# Reshaping a nanobody interface on holo-[acyl-carrier-protein] synthase

The target is holo-[acyl-carrier-protein] synthase from the Terrabacteria group: MQQVGIDIEEISRFENKTIENDSHFLNKIYTENELDYCFSNAQPARHLAARFCAKEAVVKALSNILNKNLSYSQIEILRRENGSPYVNLIGCEENIAIALSLSHDKDKAIAFVIANKL

The starting binder is a 115-residue nanobody: QVQLQESGGGLVQAGGSLRLSCAASGSISGMFAMTWYRQAPGKQREWVATMIGESIKFYASSVEGRFTLSRDNAKNTVYLQMNSLKPEDTAVYYCNLDYRKTDYWGQGTQVTVSS

The two are predicted to dock like this:
């Protein structure tokens, strides 16, 4: 049975974050790969918001599949060579198929997740 | 405070059509998501379809091609057009609104498809 999760986040929530000043906050949420990608862009806030949004949507979709919640840093949002996003679950032994869609408008990030236990 | 009102359920013969409505009342501005779920007796609640904002639509594999989402922005209403209905579509249909980190639920509307 398909399980879904949706999240919508204000991009402004992530404005003015820097690795120097916000490392405790950022390292609780993002992996090093994610931070490298987000801060390689001129405006990291929208990329940070999108990944947080995706992690929230994954947590919601997995709530009926897993007996316990994964931490945000265990839910890694990566990109394929064609640029499409995908989810890597770190430290999870369950075999779960996850499809992720990301979108945004000028002030909000949007994530939609479909998950199935295999 | 937001309230949801579902309508459009009923009894229909297999192959028939119904249109469900989910109307959100109250102060709503900006982006929101409306999701249709259904639950048959003795079964888990099943995701059916999701509308995000004005144009983003997703459908469960069991209904894709038969069900269509649409929206009336002026009324904050999302519609679920259900065509080619099958007995297995029989369920109580619930709408969910995800708005500003709060989930709102309707009370449900019964859809019964007779063979």
């Amino acid at each position: 049975m398909q399980q879904v999760g949706i999240d919508i986040e204000e991009i402004s929530r992530f404005e003015n974050k820097t690795i120097e000043n916000d490392s405790h906050f950022l390292n609780k949420i993002y992996t090093e790969n994610e931070l490298d990608y987000c801060f390689s862009n001129a405006q990291p806030a929208r990329h940070l918001a999108a990944r947080f949004c995706a992690k929230e949507a994954v947590v919601k979709a997995l709530s009926n599949i897993l007996n316990k919640n994964l931490s945000y840093s265990q839910i890694e949002i990566l990109r394929r060579e064609n640029g499409s996003p995908y989810v890597n679950l770190i430290g999870c032994e369950e075999n779960i198929a996850i499809a992720l869609s990301l979108s945004h408008d000028k002030d909000k990030a949007i994530a939609f997740v479909i998950a199935n236990k295999l | 405070q937001v309230q949801l009102q579902e309508s459009g359920g009923g009894l229909v013969q297999a192959g028939g059509s119904l249109r469900l409505s989910c109307a959100a009342s109250g102060s709503i501005s900006g982006m929101f998501a409306m999701t249709w779920y259904r639950q048959a007796p003795g079964k888990q609640r099943e995701w059916v379809a999701t509308m995000i904002g004005e144009s983003i639509k997703f459908y469960a594999s069991s209904v894709e091609g038969r069900f269509t989402l649409s929206r009336d922005n002026a009324k904050n209403t999302v519609y679920l057009q259900m065509n080619s209905l099958k007995p297995e579509d029989t369920a109580v249909y619930y709408c969910n609104l995800d708005y500003r980190k709060t989930d709102y639920w309707g009370q449900g509307t019964q859809v019964t498809v007779s063979s």

The site is mostly β-strand. Target Val4, Ile6, Ile8, Ile110, Phe112 and Ile114 form a hydrophobic surface, accompanied by the polar Ser101 and Ser103 and the acidic Asp7 and Glu9. Numbering is sequential along each chain and follows no antibody scheme.

Each mutation's effect is inferred from a model's assessment of the interface, so structures and outcomes are computed, not measured. Every mutant is built from and compared with the reference, the best design so far.

## The CDRs over the hydrophobic strands

The first mutation, p.Phe32Glu, replaces a CDR1 ring that only grazes target Ile8. When it is introduced into the reference, predicted binding is essentially unchanged, and it is not kept. Glutamate grazes the same residue, suggesting that this position contributes little. Elsewhere, binder Met31 and Thr50 lose their packing against target Lys108 and Ile6, respectively.

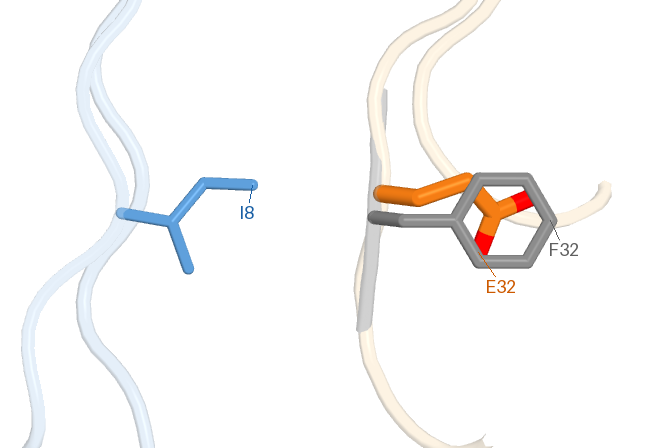
Binder p.Phe32Glu beside target Ile8, with the old side chain gray, the new one orange and the target residue blue. Here and below, any dashes link polar atoms that lie close in one sampled model; the text goes by what most predictions agree on, which may be fewer bonds.

In p.Thr50Lys + p.Ile56Phe + p.Lys101Asn, the outgoing threonine rests on target Ile6 and Phe112, the isoleucine brushes target Ser103, and the lysine forms salt bridges with target Asp7 and Glu9. Think of this set as a large downgrade to predicted binding. No reliable pose emerges. Adding a charge over hydrophobic residues and removing one beside acids could both hurt.

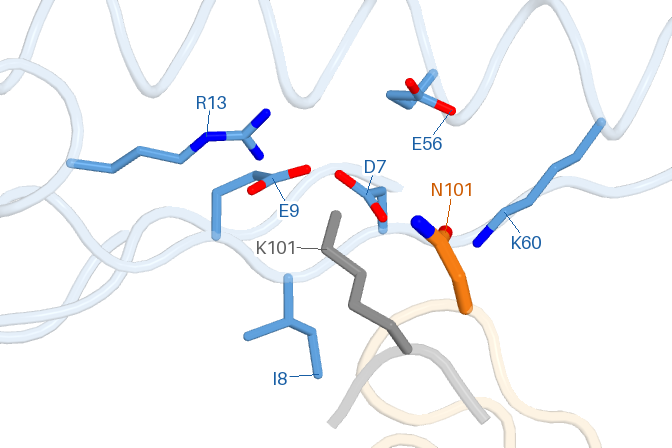
Binder p.Lys101Asn, overlaid on the reference pose, near target Asp7, Glu9 and Arg13.

Next, p.Phe32Thr + p.Thr35Asn + p.Thr50Asn alters light contacts with target Ile8 and Ile6, along with binder Thr50's packing on target Ile6 and Phe112. The modeled complex suggests that this greatly loosens binding. The nanobody cannot be placed with confidence, perhaps because polar amides suit this hydrophobic surface poorly.

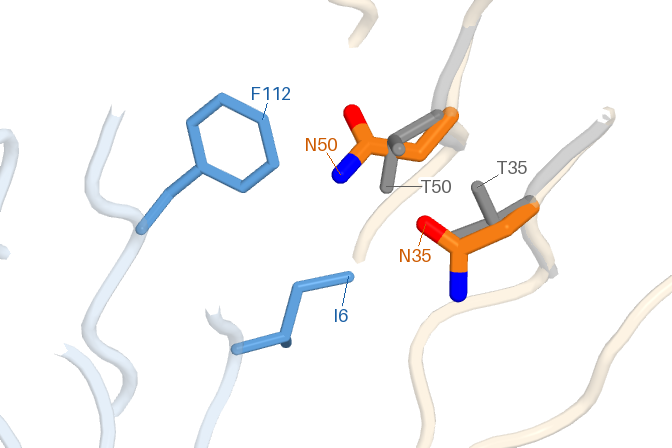
Binder p.Thr35Asn + p.Thr50Asn, overlaid on the reference pose, with target Ile6 and Phe112.

The mutation p.Gly53Leu adds a side chain at a CDR2 position with no consistent target contact. It probably impairs binding, according to the prediction. Leucine does reach target Ile110, so the contacts do not explain the loss. The loop may need a backbone shape that glycine adopts more easily.

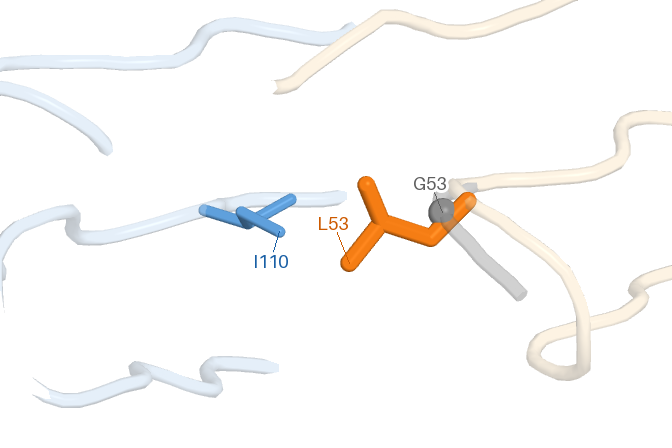
Binder p.Gly53Leu beside target Ile110.

With p.Thr35Asn + p.Ile52Gln + p.Phe58Tyr, the binder changes a threonine skimming target Ile6, an isoleucine against target Ile110 and Phe112, and a ring against target Ser101 and Phe112. When these enter the reference, predicted binding is severely weakened. The pose is uncertain. All three raise polarity over a largely hydrophobic surface, a plausible shared cause.

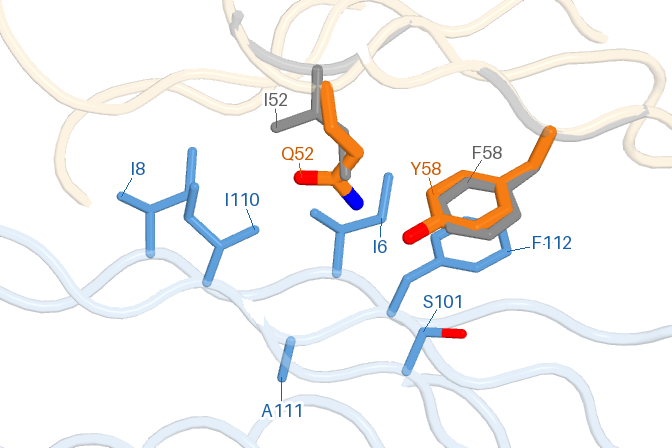
Binder p.Ile52Gln + p.Phe58Tyr, overlaid on the reference pose, near target Ser101, Ile110 and Phe112.

The mutant p.Phe32Thr + p.Thr50Asn + p.Lys101Arg replaces the ring near target Ile8, the threonine on target Ile6 and Phe112, and the lysine paired with target Asp7 and Glu9. Regard it as a steep downgrade to modeled binding. There is no dependable pose to inspect. Every mutant so far with a larger polar residue at binder position 50 fares badly, though none isolates that change.

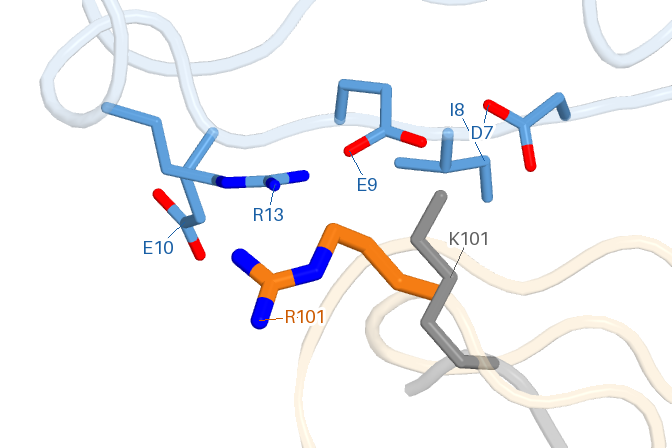
Binder p.Lys101Arg near target Asp7, Glu9 and Arg13.

On its own, p.Ile52Val trims one carbon from the side chain lying on target Ile110 and Phe112. The model suggests that binding hardly changes, and the reference stays. Valine keeps only the contact with target Ile110, so a smaller hydrophobic residue appears sufficient here.

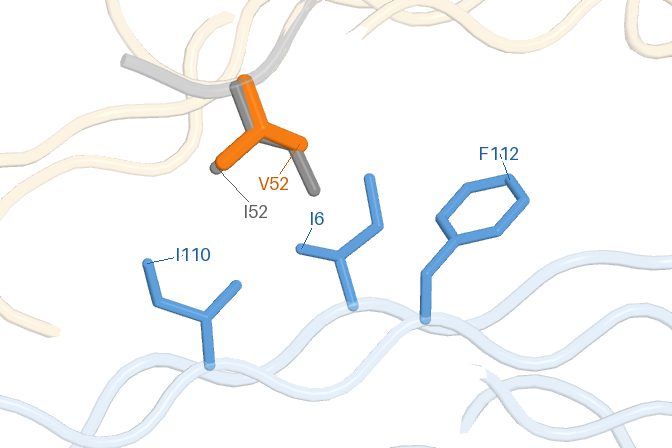
Binder p.Ile52Val with target Ile6, Ile110 and Phe112.

## The charged residues and the patch around target Phe112

Taken alone, p.Lys101Asn removes the CDR3 lysine that bridges to target Asp7 and Glu9 while lying near the like-charged target Arg13. It is predicted to impair binding. Asparagine makes only glancing contact with target Ile8 and Glu9, and new packing elsewhere (binder Met31 on target Asp105, binder Tyr37 on target Val4) does not compensate. The acidic pair probably favors a long, positive neighbor.

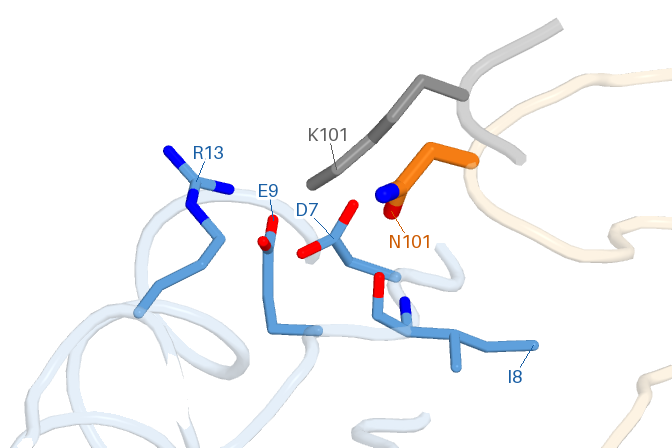
Binder p.Lys101Asn with target Asp7, Ile8, Glu9 and Arg13.

The mutation p.Phe58Tyr adds a hydroxyl to the CDR2 ring resting on target Ser101 and Phe112. When it is made in the reference, computed binding is weakened. Tyrosine keeps both partners, so the contacts offer no explanation. One possibility is that the hydroxyl sheds water without gaining a hydrogen bond.

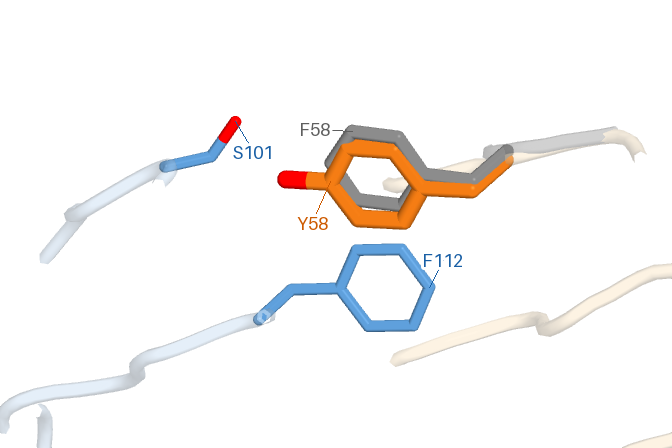
Binder p.Phe58Tyr with target Ser101 and Phe112.

In CDR3, p.Asp98Glu lengthens an acid that forms a salt bridge with target Lys60. Think of it as neutral for predicted binding, and it is not carried forward. Glutamate trades the bridge for packing on target Ile6 and Ile8, but approaches the negative target Asp7. Binder Tyr37 gains contact with target Val4, while binder Met31 and Thr50 lose target Ile8 and Ile6, respectively. These effects may cancel.

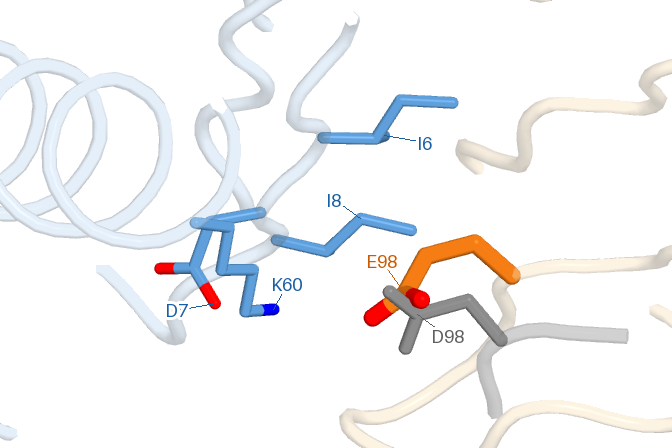
Binder p.Asp98Glu with target Ile6, Asp7, Ile8 and Lys60.

With p.Phe58Ile, a branched aliphatic side chain replaces the ring on target Ser101 and Phe112. The modeled complex suggests much looser binding than the reference. No trustworthy pose remains, which implies that hydrophobicity alone is not enough at this position.

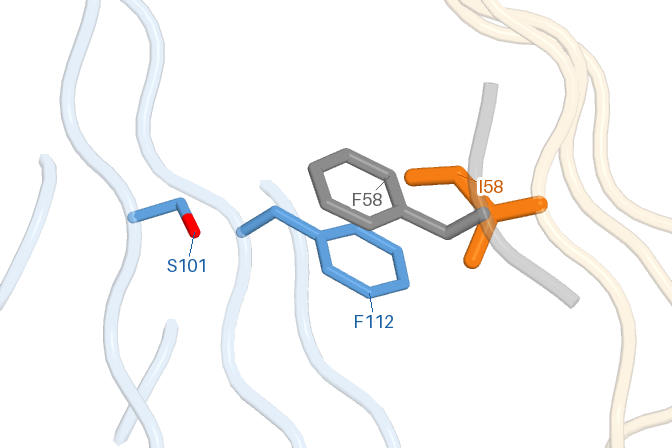
Binder p.Phe58Ile with target Ser101 and Phe112.

The mutation p.Thr35Arg changes a small residue that just reaches target Ile6. It is expected to impair binding severely. The nanobody's placement is unresolved, but a long, charged side chain may find neither room nor a partner there.

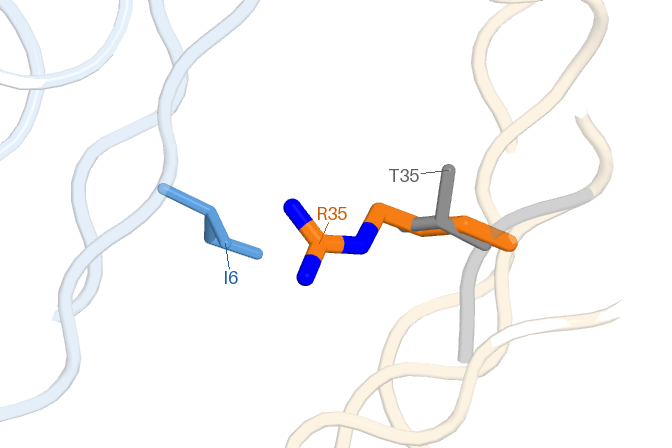
Binder p.Thr35Arg beside target Ile6.

Next, p.Phe58Val puts a short, branched residue in place of the ring against target Ser101 and Phe112. When it is introduced, predicted binding falls sharply. As with isoleucine, the model settles on no clear pose. Tyrosine costs less than either, so a broad aromatic face probably matters, ideally without a hydroxyl.

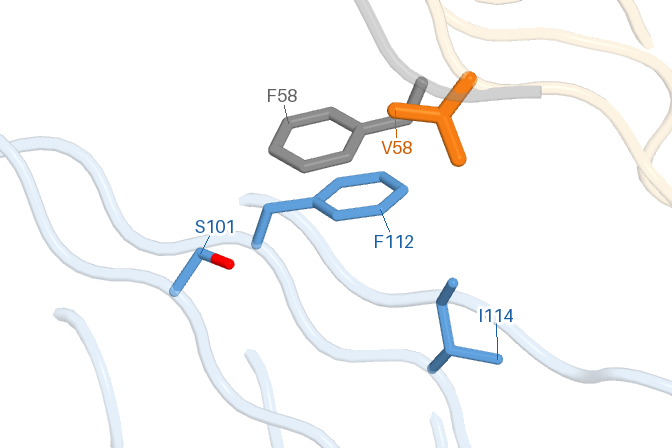
Binder p.Phe58Val with target Ser101, Phe112 and Ile114.

## The serine-bearing strand and the stretch around target Asp7

In p.Phe32Leu + p.Ile56Lys + p.Arg100Lys, the old phenylalanine and isoleucine lightly touch target Ile8 and Ser103, respectively, and the arginine has no steady partner. Think of the combination as an upgrade to predicted binding. It becomes the reference.

Binder Lys56 now hydrogen-bonds to target Ser101 and Ser103 and to the backbone of target Leu102, while binder Leu32 and Lys100 make no lasting contact. Binder Tyr37 gains packing on target Val4, binder Met31 leaves target Ile8 and Lys108, and binder Thr50 leaves target Ile6. A flexible amine suits a cluster of oxygen acceptors, but the gain cannot be assigned to any one of the three mutations.

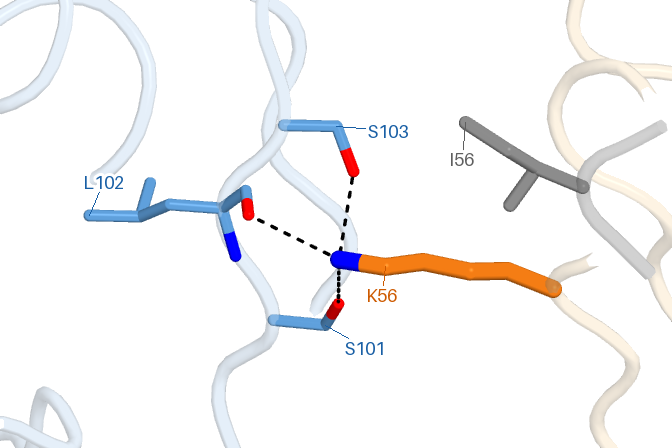
Binder p.Ile56Lys with target Ser101, Leu102 and Ser103.

The mutation p.Asp98Leu replaces an aspartate that, in this reference, only skims target Ile6 and Ile8. The modeled complex suggests that it tightens binding, and this mutant becomes the reference. Leucine settles against target Ile6, Asp7 and Ile8. Glutamate reaches the same isoleucines in the earlier background without benefit, so the advantage probably lies in packing there without bringing a negative charge to target Asp7.

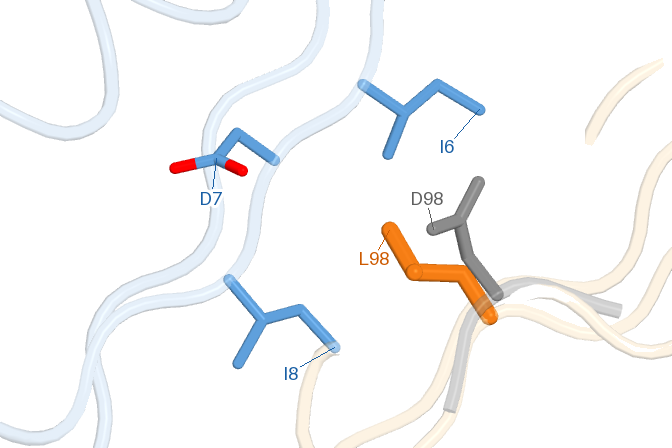
Binder p.Asp98Leu with target Ile6, Asp7 and Ile8.

The mutant p.Met31Trp + p.Lys56Gly + p.Tyr99Trp changes a methionine on target His104 and Ile110, the lysine bonded to target Ser101, Leu102 and Ser103, and a tyrosine grazing target Ile8. By the model's estimate it probably impairs binding, and it is set aside. Binder Trp31 retains only target Ile110, while binder Gly56 and Trp99 have no stable partners. The lost hydrogen bonds may contribute, as may either tryptophan.

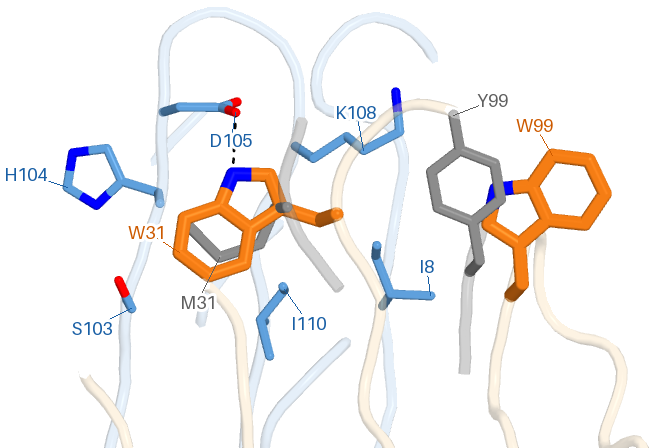
Binder p.Met31Trp + p.Tyr99Trp near target Ile8, His104 and Ile110.

With p.Met31Phe + p.Thr35Pro + p.Thr50Asp, the affected contacts are packing on target His104 and Ile110, a light touch on target Ile6, and packing on target Phe112, respectively. When these mutations enter the reference, predicted binding is greatly weakened. No convincing pose is found. Proline could disturb the nanobody's own strand, and aspartate would put a charge against a hydrophobic ring.

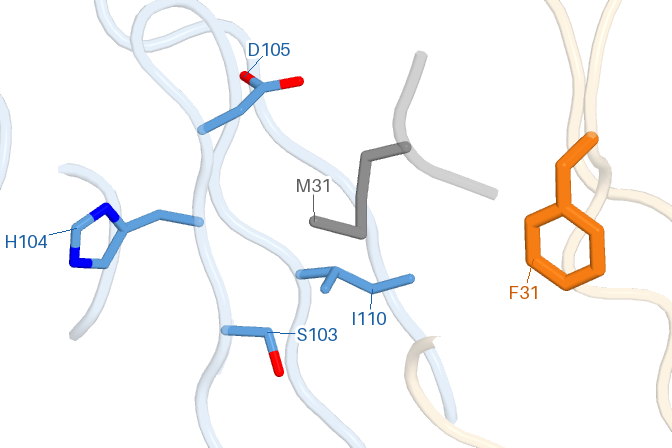
Binder p.Met31Phe, overlaid on the reference pose, with target Ser103, His104, Asp105 and Ile110.

In p.Gly30Glu + p.Thr50Ile + p.Lys56His, the outgoing glycine brushes target Asp105, the threonine lies on target Phe112, and the lysine bonds to target Ser101, Leu102 and Ser103. Consider this a large downgrade to computed binding. Binder Glu30 gains a salt bridge with target Lys108 and binder Ile50 stays on target Phe112, but binder His56 scarcely reaches target Ser103.

Nearby, binder Leu32 picks up target Ile8 and Lys108, binder Ile52 picks up target Ile6, and binder Met31 loses target Ile110. The added contacts may be worth less than the missing hydrogen bonds, although extra bulk at binder position 50 is also a suspect.

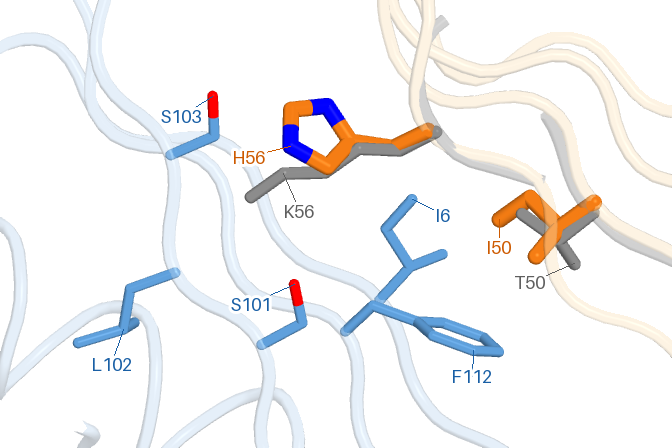
Binder p.Thr50Ile + p.Lys56His near target Ser101, Leu102, Ser103 and Phe112.

Alone, p.Lys101Arg replaces a lysine that bridges to target Asp7 and Glu9, lies against the latter, and hydrogen-bonds to the backbone of target Ile8, close to target Arg13. It probably makes little difference to predicted binding, so the reference stays. Arginine simply packs against target Ile8. Since asparagine is costly in the starting design, length or positive charge may matter more than these particular salt bridges.

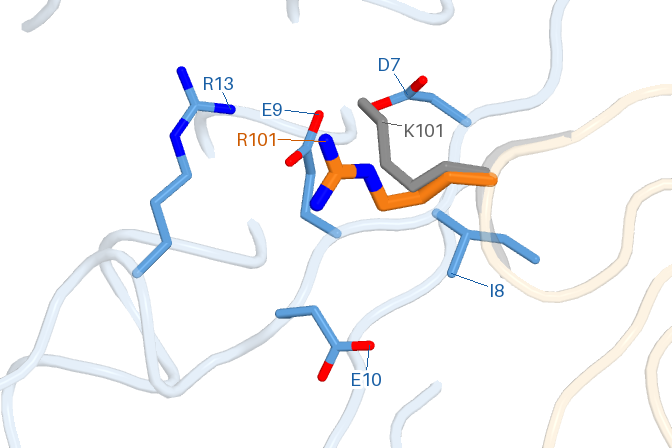
Binder p.Lys101Arg near target Asp7, Ile8, Glu9 and Arg13.

## The whole interface

The best design carries p.Phe32Leu + p.Ile56Lys + p.Asp98Leu + p.Arg100Lys. Its interface is modeled with confidence, and its predicted binding is far better than that of the start.

Its sequence is: QVQLQESGGGLVQAGGSLRLSCAASGSISGMLAMTWYRQAPGKQREWVATMIGESKKFYASSVEGRFTLSRDNAKNTVYLQMNSLKPEDTAVYYCNLLYKKTDYWGQGTQVTVSS

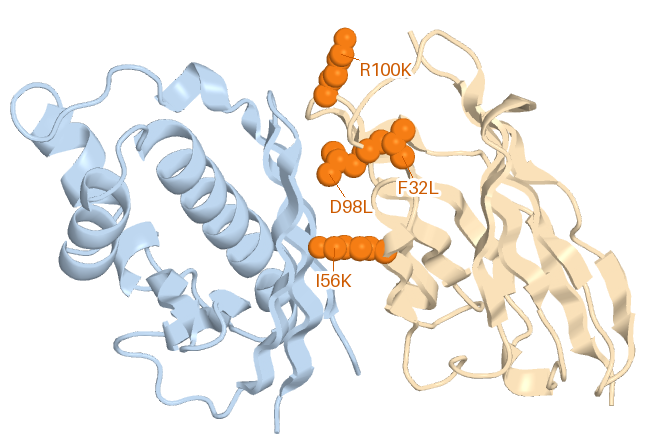
The whole complex, with the target pale blue, the binder pale orange and side chains that differ from the start as orange spheres.

The predictions favor a binder that covers the target's hydrophobic strands with nonpolar side chains. Binder position 58 prefers phenylalanine against target Phe112, position 52 accepts isoleucine or valine against target Ile110, and position 98 does best with leucine against target Ile6 and Ile8. Binder Met31 adds contact with target His104 and Ile110. Binder Trp47, in the framework, covers target Gln2, Val4, Phe112 and Ile114, though no mutant tests it.

Around that surface, the favored designs offer lysine at binder position 56 to the target's serines, and lysine or arginine at binder position 101 near its acidic pair. The predictions argue against replacing binder Phe58 with tyrosine, isoleucine or valine, and against leucine at binder position 53, arginine at 35 or asparagine at 101. They also favor keeping the small binder Thr50, although that evidence, like the case for binder Lys56, comes only from combined mutations.